The target is the Tol-pal system-associated acyl-CoA thioesterase from Alphaproteobacteria; the sequence may be one domain of it.

Target: MTSPPHVFPVTVYYEDTDMGGIVYHANYLKYIERARSAWVRDMGIDQNVLRDTEGLIFAVRRVEADYLGPARLDDALTVETSTLALTGARLVMAQKVLRGADVIFTAQVTVACLTLAGRPVKLPARLRTAL

Starting design, an antibody Fv with each chain numbered sequentially from its first residue: VH: EVQLQESGPSLVKPSQTLSLTCSVTGDSFDIPDISWIRKFPGNKLEYMGYIDYDDNTYYHPSLKSRISITRDTSKNQHYLQLSSVTTEDTATYYCANDNLEYWGEGTLVTVSA VL: DIVLTQSPATLSVTPGDSVSLSCRASQSVEGMLHWYQQKSHESPRLLIKYVSRRESGIPSRFSGSGSGTDFTLSINSVETEDFGMYFCQQDLTRPDTFGGGTKLEIK

Computed backbone of the complex, before any changes:
């Protein structure tokens, strides 16, 4: 039995679109960020608590993305997030944005954990065990 | 899928610097974070240190004054240097990925006069 | 450093016996406890990660249990290929540390 991906709904608003009436490419990165934040919260990790009590933050190290199709005002989109790789220091996520059954955007996102001084540390145990 | 292989001299004299190379191969185009571990005669394992993709290092405190871990991304190689060795540094040296899931075959280094 | 204490140091058994190997941590490792097998002239082989998650290709006769500071590797019906060294390891924080090992040998 494989774990299903995390699912996060997004509705396209007028502010997300460009002159051609489709979602401006940079806004896909915002959509997938909201999904990652929701996923981390659903695992029981409060990022404010992590920063304030442990001095740790997550940071995106790399995004590799493909833009496969357009989305328009009022489209109901779904962001799917799953684990591609996990080590003690890094999490690589596969993320897709779907319009209905159509995959319109994909990305691989690499995340690390840092101290507030910017030093890389191991990912929190809660994250490593949840995945 | 990731393969690791240690290489270097099998005999080093006391007070010299031990130098080892870890060659990384496989289907991945990303160079993994690499840890170094050694196994002493008597089966004790010691985590020595680590280097990540941004060249941040971690060194075990007992080795910090003598150890250097570096890498060359163009060659997919990682390097371990341990200075001022003594006979107590005789061990089998391994490189491994960050979560110690994939290990090299190990190389025995003997420190002897 | 988190100290891992393995017991017994040596366990002499006959093939077919079932055995339990103990690993005790000096403080909670929050489930970041893993088990390795090392046979003569081989590299360590990851058997079980996160206390109880058996790695792909590892026979079902191997299982792990425990929590907090006390952990157990169980081998149900030891086979001749299972003789060798067994290490526990924690990677909650650096440095990663290993137990002193348990040698499983033929009686």
């Amino acid at each position: 039995m494989t774990s299903p991906p995390h699912v996060f709904p997004v509705t396209v608003y007028y502010e997300d679109t460009d002159m051609g009436g489709i979602v401006y490419h940079a806004n896909y990165l915002k959509y997938i960020e909201r999904a990652r934040s929701a996923w981390v919260r659903d695992m029981g990790i409060d990022q404010n608590v992590l920063r304030d009590t442990e001095g740790l933050i997550f940071a995106v190290r790399r995004v590799e993305a493909d833009y496969l199709g357009p989305a328009r005002l009022d489209d109901a989109l779904t962001v799917e997030t799953s684990t591609l790789a996990l080590t003690g220091a890094r999490l690589v996520m596969a993320q897709k944005v779907l319009r209905g059954a159509d995959v319109i955007f994909t990305a691989q996102v690499t995340v690390a954990c840092l101290t507030l001084a910017g030093r890389p540390v191991k990912l929190p145990a809660r994250l490593r065990t949840a995945l | 899928e990731v393969q690791l292989q240690e290489s270097g001299p099998s005999l080093v004299k006391p007070s010299q610097t031990l130098s080892l190379t870890c060659s990384v191969t496989g289907d991945s185009f990303d160079i993994p974070d690499i840890s170094w571990i050694r196994k002493f005669p008597g089966n004790k394992l010691e985590y020595m240190g680590y280097i990540d993709y941004d060249d941040n290092t971690y060194y075990h405190p007992s080795l910090k004054s003598r150890i250097s871990i570096t890498r060359d991304t163009s060659k997919n190689q990682h390097y371990l240097q341990l200075s001022s060795v003594t006979t107590e540094d005789t061990a089998t040296y391994y490189c491994a990925n960050d979560n110690l899931e994939y290990w090299g075959e190990g190389t025995l280094v003997t420190v002897s006069a | 450093d988190i100290v891992l204490t393995q017991s017994p140091a040596t366990l002499s058994v006959t093939p077919g016996d079932s055995v339990s190997l103990s690993c005790r941590a000096s403080q909670s490792v929050e489930g970041m406890l893993h088990w390795y097998q090392q046979k003569s002239h081989e590299s360590p082989r990851l058997l079980i990660k996160y206390v109880s998650r058996r790695e792909s290709g590892i026979p079902s006769r191997f299982s792990g249990s425990g929590s907090g500071t006390d952990f157990t590797l169980s081998i149900n019906s030891v086979e001749t290929e299972d003789f060798g060294m067994y290490f526990c390891q924690q990677d909650l924080t650096r440095p990663d540390t290993f137990g002193g090992g348990t040698k499983l040998e033929i009686k």

Every structure and every binding effect described here is computed, not measured.

## Trial 1: heavy-chain 98, light-chain 92

What is the expected binding outcome of heavy-chain Asp98→Gln + light-chain Leu92→Tyr? In the starting design, heavy-chain Asp98, in CDR-H3, hydrogen-bonds to target Thr87 and to the backbone of target Gly88 and Ala89, and it also packs against Thr87 and Gly88. Light-chain Leu92, in CDR-L3, offers a hydrogen bond from its own backbone to target Arg128.

Probably much diminished binding, so the starting design remains the running best. The model finds no placement of this variant it can trust, which leaves the new contacts unknown. Gln is longer than Asp and uncharged, so it may not replace Asp98 in that tight set of contacts, but the two changes are not separated.

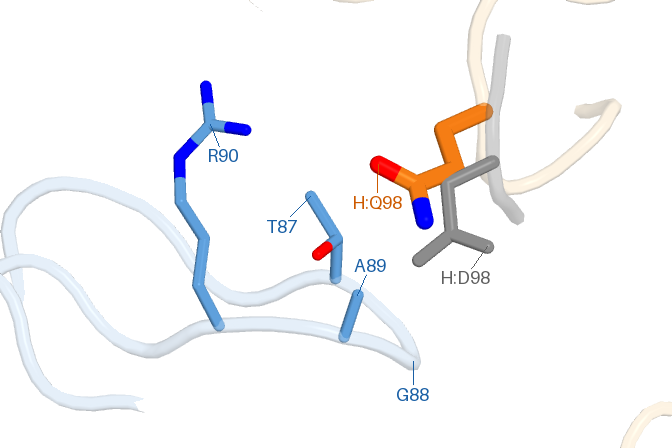
Heavy-chain Asp98→Gln near target Thr87, Gly88, Ala89 and Arg90, with the old side chain in gray, the new one in orange and the target's residues in blue. Each close-up shows one of several predicted models, with close polar atoms joined by dashes; the text goes by what most predictions agree on, which may be fewer bonds.

## Trial 2: light-chain 32, 91 and 94

Is the light-chain Met32→Tyr + Asp91→Tyr + Arg94→Asp variant going to bind the target worse? Met32, in CDR-L1, packs on target Ala125 and Arg128. Asp91, in CDR-L3, forms a salt bridge with target Arg128 and a backbone hydrogen bond to it. Arg94, also in CDR-L3, lies against target Lys122, a residue of the same charge.

Yes, much worse, by prediction, and the running best is unchanged. Again there is no dependable pose to read. Asp94 would put a negative charge near Lys122, which looks reasonable on paper, but Tyr91 gives up the negative charge that faces Arg128. That loss may outweigh the gain, though the three changes came together.

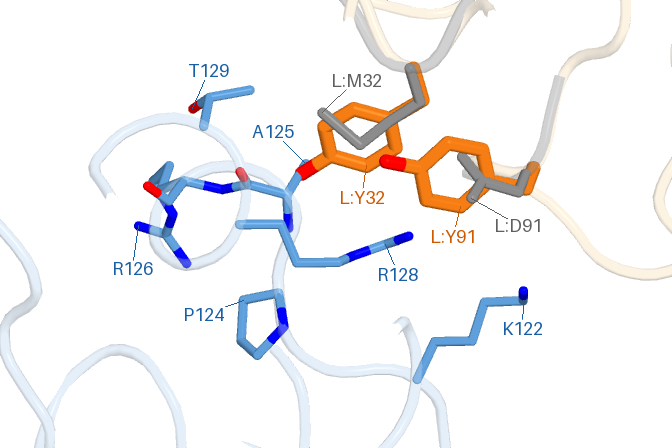
Light-chain Met32→Tyr and Asp91→Tyr, laid onto the earlier design's pose, near target Lys122, Ala125, Arg128 and Thr129.

## Trial 3: heavy-chain 52 and 98

Would heavy-chain Asp52→His + Asp98→Leu tighten or loosen the grip on the target? Asp52, in CDR-H2, makes only marginal contact with target Pro120. Asp98 has the hydrogen bonds and packing around Thr87, Gly88 and Ala89 described above.

Loosen it, the model expects, and by a lot; the design is not carried forward. No reliable contacts can be given for His52 or Leu98. Leu is neither charged nor polar, so its side chain cannot make the hydrogen bonds of Asp98. That is a likely cause, with the share due to His52 unknown.

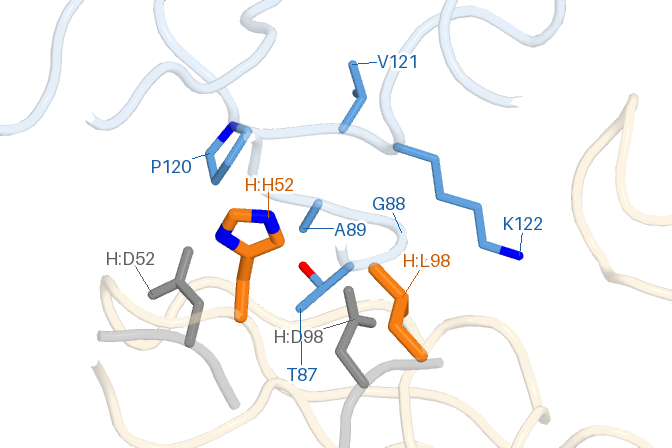
Heavy-chain Asp98→Leu and Asp52→His near target Thr87, Gly88, Ala89, Pro120, Val121 and Lys122.

## Trial 4: heavy-chain 31, light-chain 96

Does heavy-chain Ile31→Ser + light-chain Asp96→Pro hurt or help the binder's predicted binding to the target? Ile31, in CDR-H1, has no lasting contact with the target. Asp96, in CDR-L3, forms a salt bridge with target Lys122.

It hurts, severely, in the prediction, and the starting design is still the one to beat. The variant's pose is too uncertain to describe. Pro has no charge to pair with Lys122, so losing the salt bridge is a plausible reason.

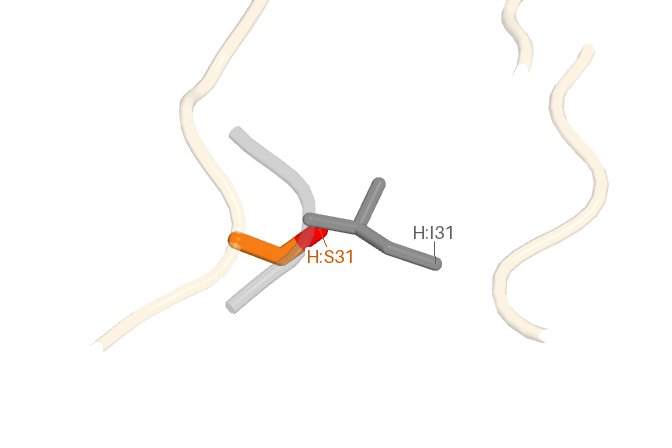
Heavy-chain Ile31→Ser, with no target residue close enough to be drawn.

## Trial 5: heavy-chain 29, light-chain 94

What is the expected binding outcome of heavy-chain Phe29→Leu + light-chain Arg94→Trp? Phe29, in CDR-H1, does not touch the target. Arg94 packs on Lys122 despite their matching charges.

Probably improved binding, and this variant becomes the running best. Leu29 still touches nothing on the target, while Trp94 packs on target Ala89, Val121 and Lys122. Trp removes a like-charge clash and adds a broad aromatic surface, which may explain the gain. Contacts also shift in the heavy chain: Asp52 now forms a salt bridge with target Arg61, while Asp98 loses its hydrogen bond to Thr87.

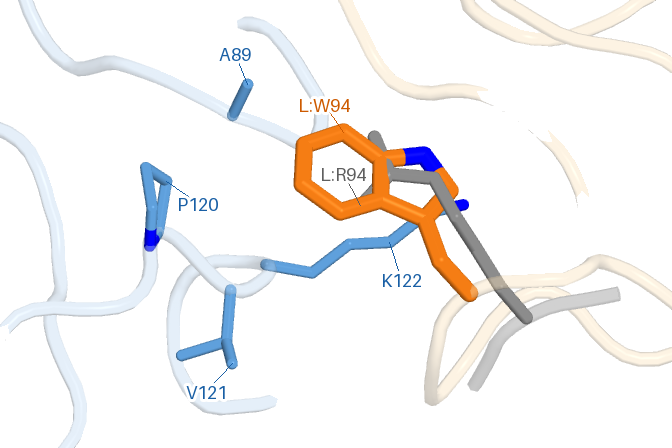
Light-chain Arg94→Trp near target Ala89, Pro120, Val121 and Lys122.

## Trial 6: heavy-chain 98, light-chain 91

Is the heavy-chain Asp98→Ser + light-chain Asp91→Glu variant going to bind the target worse? In the running best, Asp98 packs on Thr87 and hydrogen-bonds to the backbone of Gly88. Asp91 has its salt bridge with Arg128, plus backbone hydrogen bonds to Lys122 and Arg128.

Yes, far worse, as modelled, so neither change is kept. There is no trustworthy pose. Glu keeps the negative charge but is longer, and Ser is polar but uncharged. Perhaps both size and charge matter at these sites, although this pair cannot show which change does the damage.

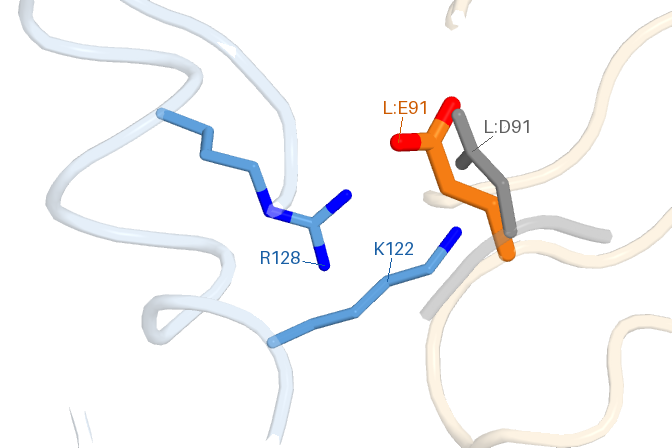
Light-chain Asp91→Glu, laid onto the earlier design's pose, near target Lys122 and Arg128.

## Trial 7: light-chain 91 and 92

Would light-chain Asp91→Ser + Leu92→Pro tighten or loosen the grip on the target? Asp91 has the contacts just described, and the backbone of Leu92 hydrogen-bonds to Arg128.

Loosen it, and greatly, according to the prediction; the variant is dropped. The new residues cannot be placed with confidence. Ser has no charge to offer Arg128, which may be part of the cause, but Pro92 changes the neighboring position at the same time.

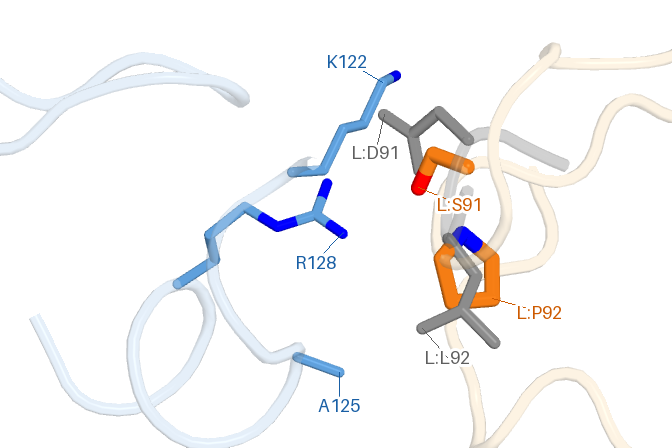
Light-chain Asp91→Ser and Leu92→Pro, laid onto the earlier design's pose, near target Lys122, Ala125 and Arg128.

## Trial 8: heavy-chain 52 and 56

Does heavy-chain Asp52→Asn + Asn56→Trp hurt or help the binder's predicted binding to the target? Both sit in CDR-H2. In the running best, Asp52 forms a salt bridge with Arg61, and Asn56 only grazes the same arginine.

It helps, the model predicts, and the variant is the new running best. Asn52 loses the salt bridge and keeps only slight contact with Pro120, but Trp56 packs on target Arg119 and Pro120. That larger aromatic surface may more than repay the lost charge pair. Heavy-chain Tyr53 and Asp54 now pack on Arg61, and Asp98 recovers its hydrogen bond to Thr87.

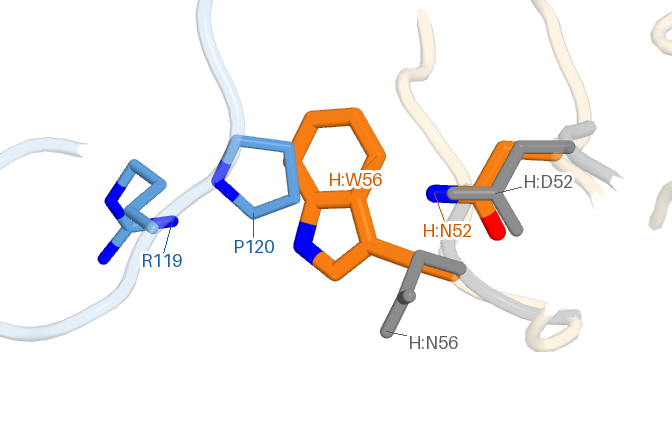
Heavy-chain Asn56→Trp and Asp52→Asn, with the old binder laid onto the new pose, near target Arg119 and Pro120.

## Trial 9: heavy-chain 53, light-chain 53

What is the expected binding outcome of heavy-chain Tyr53→Phe + light-chain Arg53→Gln? Heavy-chain Tyr53, in CDR-H2, packs on target Arg61 and Arg90. Light-chain Arg53, in CDR-L2, packs on Thr129 and hydrogen-bonds to the backbone of Thr129 and Leu131.

Probably unchanged binding, so the running best stays in place. Phe53 keeps its packing on both arginines and adds Thr110, whereas Gln53 has no lasting contact. Phe keeps the aromatic ring, which may be most of what the heavy-chain site uses. A small gain there could also be hiding a small loss in the light chain.

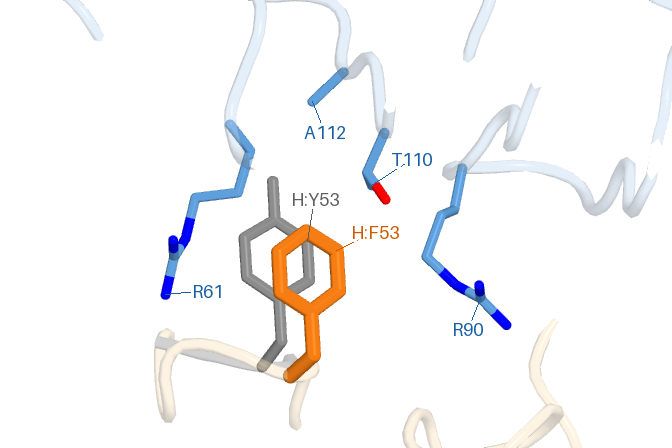
Heavy-chain Tyr53→Phe near target Arg61, Arg90, Thr110 and Ala112.

## Trial 10: heavy-chain 58, light-chain 29 and 32

Is the heavy-chain Tyr58→Phe + light-chain Val29→Leu + Met32→Ile variant going to bind the target worse? Tyr58, in CDR-H2, and Val29, in CDR-L1, have no steady contact with the target. Met32 packs on Ala125, Arg128 and Thr129.

No, better, by prediction, and all three changes enter the running best. Phe58 and Leu29 still do not touch the target, and Ile32 keeps Ala125 and Arg128 but gives up Thr129. The listed contacts do not explain the improvement, and no one change can be credited with it.

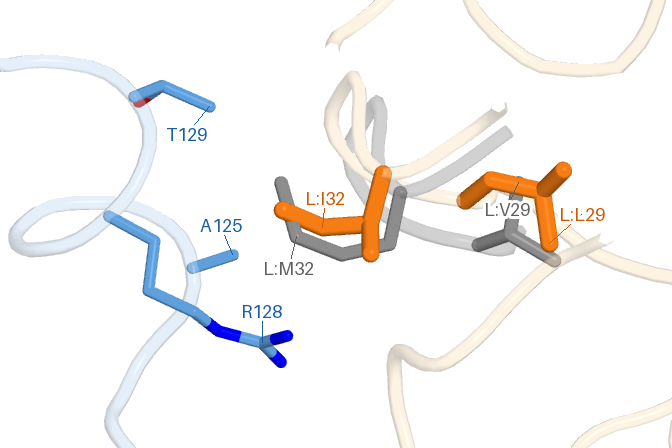
Light-chain Met32→Ile and Val29→Leu near target Ala125, Arg128 and Thr129.

## Trial 11: heavy-chain 52, 53 and 56

Would heavy-chain Asn52→Asp + Tyr53→Glu + Trp56→Asn tighten or loosen the grip on the target? Asn52 just brushes Pro120, Tyr53 packs on Arg61 and Arg90, and Trp56 packs on Arg119 and Pro120.

Loosen it, the model suggests, and the running best holds. Glu53 does form salt bridges with Arg61 and Arg90, but Asn56 reaches only Pro120, and light-chain Trp94 loses its packing on Ala89 and Val121. Lost aromatic surface may cost more than the new charge pairs return.

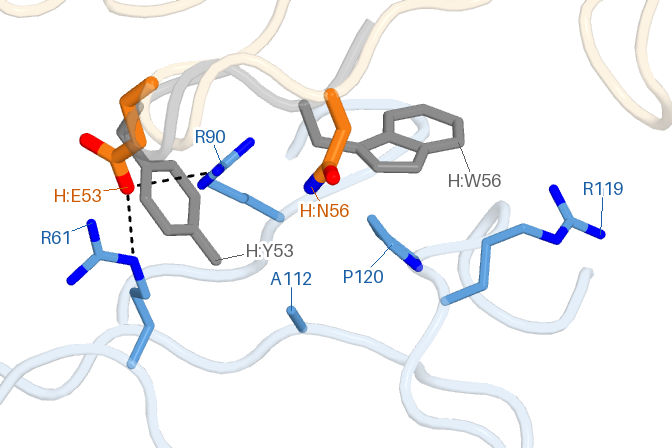
Heavy-chain Tyr53→Glu and Trp56→Asn near target Arg61, Arg90, Ala112, Arg119 and Pro120.

## Trial 12: heavy-chain 33, light-chain 96

Does heavy-chain Asp33→Asn + light-chain Asp96→Pro hurt or help the binder's predicted binding to the target? Asp33, in CDR-H1, forms a salt bridge with Arg90, and Asp96 forms one with Lys122.

It hurts badly, in the model's estimate, and nothing is carried forward. The pose is unreliable. Both changes remove a negative charge that faces a positive target residue, which likely contributes.

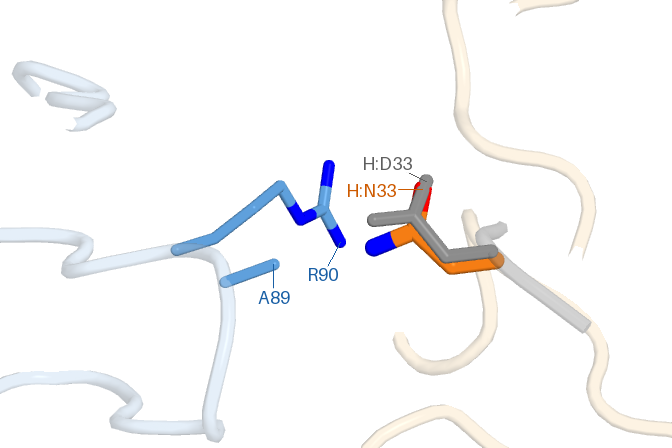
Heavy-chain Asp33→Asn, laid onto the earlier design's pose, near target Ala89 and Arg90.

## Trial 13: heavy-chain 33, light-chain 31 and 50

What is the expected binding outcome of heavy-chain Asp33→Leu + light-chain Gly31→Ser + Tyr50→His? Asp33 has its salt bridge with Arg90. Gly31, in CDR-L1, makes slight contact with Thr129, and Tyr50, in CDR-L2, packs on Arg128.

Probably diminished binding, and the running best is retained. Leu33 packs on Arg90 but cannot pair with its charge; heavy-chain Asp30 picks up a salt bridge there instead. Ser31 and His50 keep much the same contacts as before, while light-chain Trp94 loses its packing on Ala89, Val121 and Lys122. The lost charge at position 33 may be one factor among several.

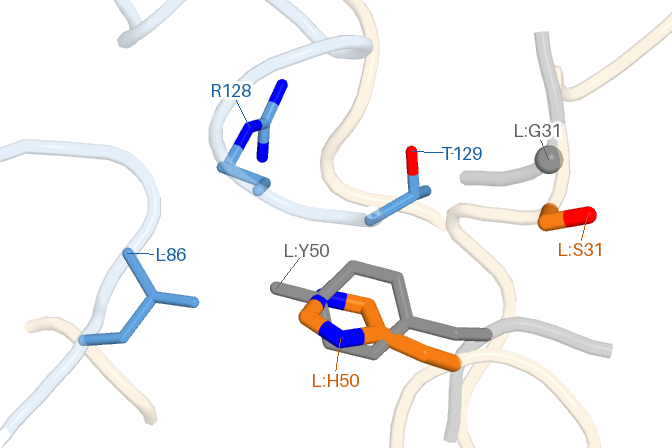
Light-chain Tyr50→His and Gly31→Ser near target Leu86, Arg128 and Thr129.

## Trial 14: heavy-chain 56, light-chain 50

Is the heavy-chain Trp56→Asp + light-chain Tyr50→Glu variant going to bind the target worse? Trp56 packs on Arg119 and Pro120, and Tyr50 packs on Arg128.

Yes, much worse, as computed, so the running best survives. Asp56 gains a salt bridge with Arg61, but Glu50 has only faint contact with Arg128 and Thr129. Light-chain Arg53 also loses its hydrogen bonds to the backbone of Thr129 and Leu131. Replacing two aromatic rings with small or acidic groups probably sacrifices packing that the added charge does not restore.

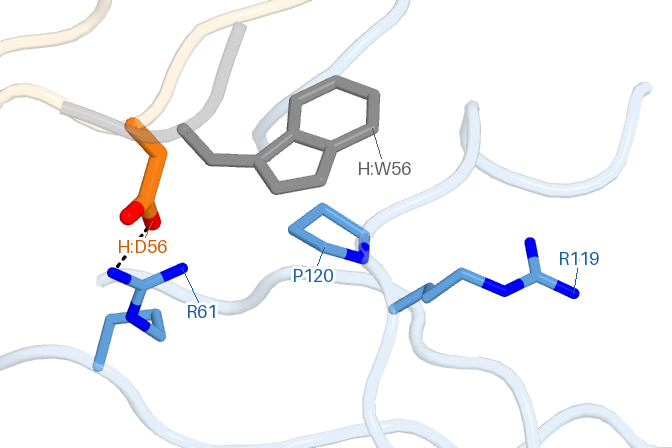
Heavy-chain Trp56→Asp near target Arg61, Arg119 and Pro120.

## Trial 15: heavy-chain 54, light-chain 91

Would heavy-chain Asp54→Gln + light-chain Asp91→Ile tighten or loosen the grip on the target? Asp54, in CDR-H2, packs on Arg61 and forms a salt bridge with it. Asp91 does the same kind of charge pairing with Arg128, helped by a backbone hydrogen bond.

Loosen it, very substantially, in the prediction; both aspartates stay. No new contacts can be stated with confidence. Gln and Ile are both uncharged, so two salt bridges are probably lost together.

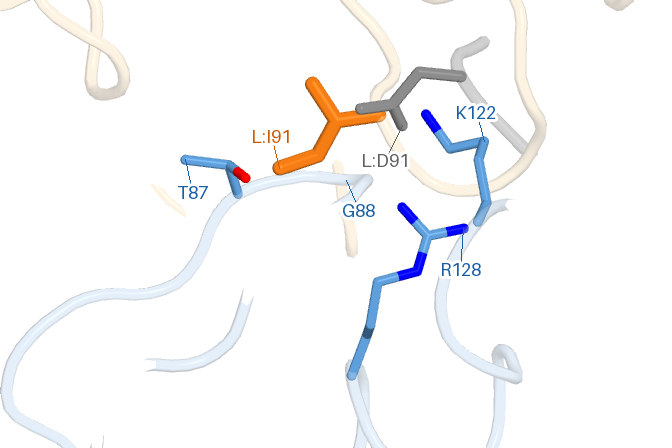
Light-chain Asp91→Ile near target Thr87, Gly88, Lys122 and Arg128.

## Trial 16: heavy-chain 98, light-chain 92

Does heavy-chain Asp98→Trp + light-chain Leu92→Phe hurt or help the binder's predicted binding to the target? Asp98 hydrogen-bonds to Thr87 and packs on it, and the backbone of Leu92 hydrogen-bonds to Arg128.

It hurts, by a wide margin, in the prediction, and the running best is kept. Trp98 packs on Leu86, Thr87, Gly88 and Arg128, yet Phe92 has no steady contact. Heavy-chain Asn99, light-chain Tyr50 and light-chain Trp94 each lose packing as well. The bulk of Trp may disturb its neighbors, so more contact at one position need not mean a better interface.

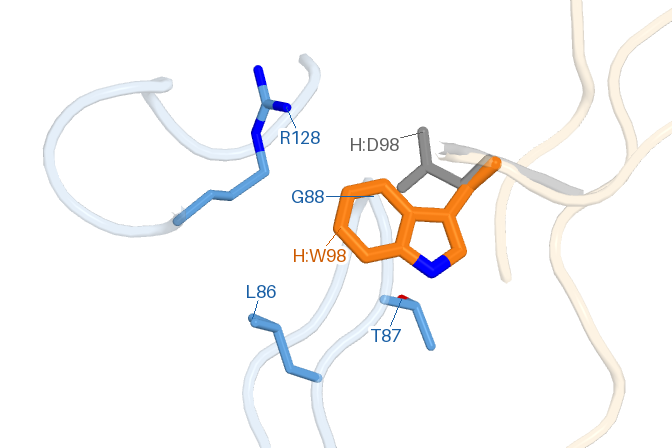
Heavy-chain Asp98→Trp, with the old binder laid onto the new pose, near target Leu86, Thr87, Gly88 and Arg128.

## The best design

The overall best is the variant from Trial 10, predicted to bind far better than the starting design. It carries heavy-chain Phe29→Leu + Asp52→Asn + Asn56→Trp + Tyr58→Phe and light-chain Val29→Leu + Met32→Ile + Arg94→Trp.

Final design: VH: EVQLQESGPSLVKPSQTLSLTCSVTGDSLDIPDISWIRKFPGNKLEYMGYINYDDWTFYHPSLKSRISITRDTSKNQHYLQLSSVTTEDTATYYCANDNLEYWGEGTLVTVSA VL: DIVLTQSPATLSVTPGDSVSLSCRASQSLEGILHWYQQKSHESPRLLIKYVSRRESGIPSRFSGSGSGTDFTLSINSVETEDFGMYFCQQDLTWPDTFGGGTKLEIK

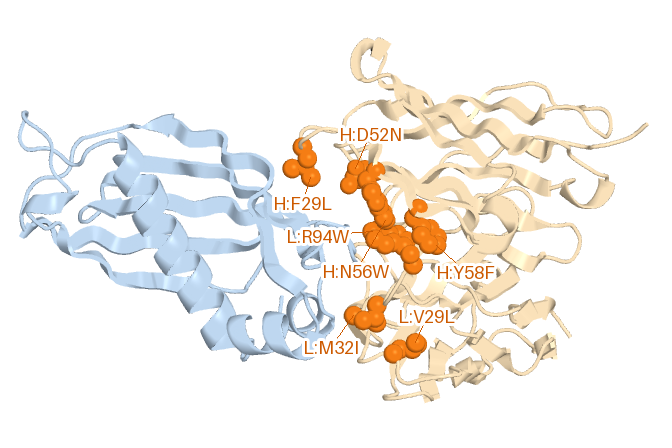
The whole final complex, with the target in pale blue, the binder in pale orange and the side chains that differ from the start as orange spheres.

## What this target wants from a binder

The site on the target is rich in positive charge, and the predictions favor a binder that meets it with well-placed aspartates. Heavy-chain Asp33 faces Arg90, heavy-chain Asp54 faces Arg61, light-chain Asp91 faces Arg128 and light-chain Asp96 faces Lys122. Every variant that changes one of these is predicted to be worse, usually by a lot, though always alongside other changes. At light-chain 91 even Glu appears in a losing pair, so charge alone may not be enough.

Heavy-chain Asp98 also looks worth keeping, for its contacts with Thr87. Gln, Leu, Ser and Trp all appear there in strongly weakened variants, again never alone. Light-chain Leu92 is a similar case: Tyr, Pro and Phe all coincide with large predicted losses, but always beside a change to Asp98 or Asp91.

Between the charges, the predictions favor aromatic surface. Trp suits light-chain 94, over Ala89, Val121 and Lys122, and heavy-chain 56, over Arg119 and Pro120. An aromatic ring seems sufficient at heavy-chain 53, where Phe accompanies no clear change and Glu accompanies a loss. Tyr is the safer choice at light-chain 50, and Ile is acceptable at light-chain 32.

What to avoid is a positive side chain beside Lys122, the loss of an aspartate that pairs with a target arginine or lysine, and the exchange of an aromatic side chain for an acid merely to gain a salt bridge. Both variants that made that last exchange gained charge pairs and are still predicted to bind less well.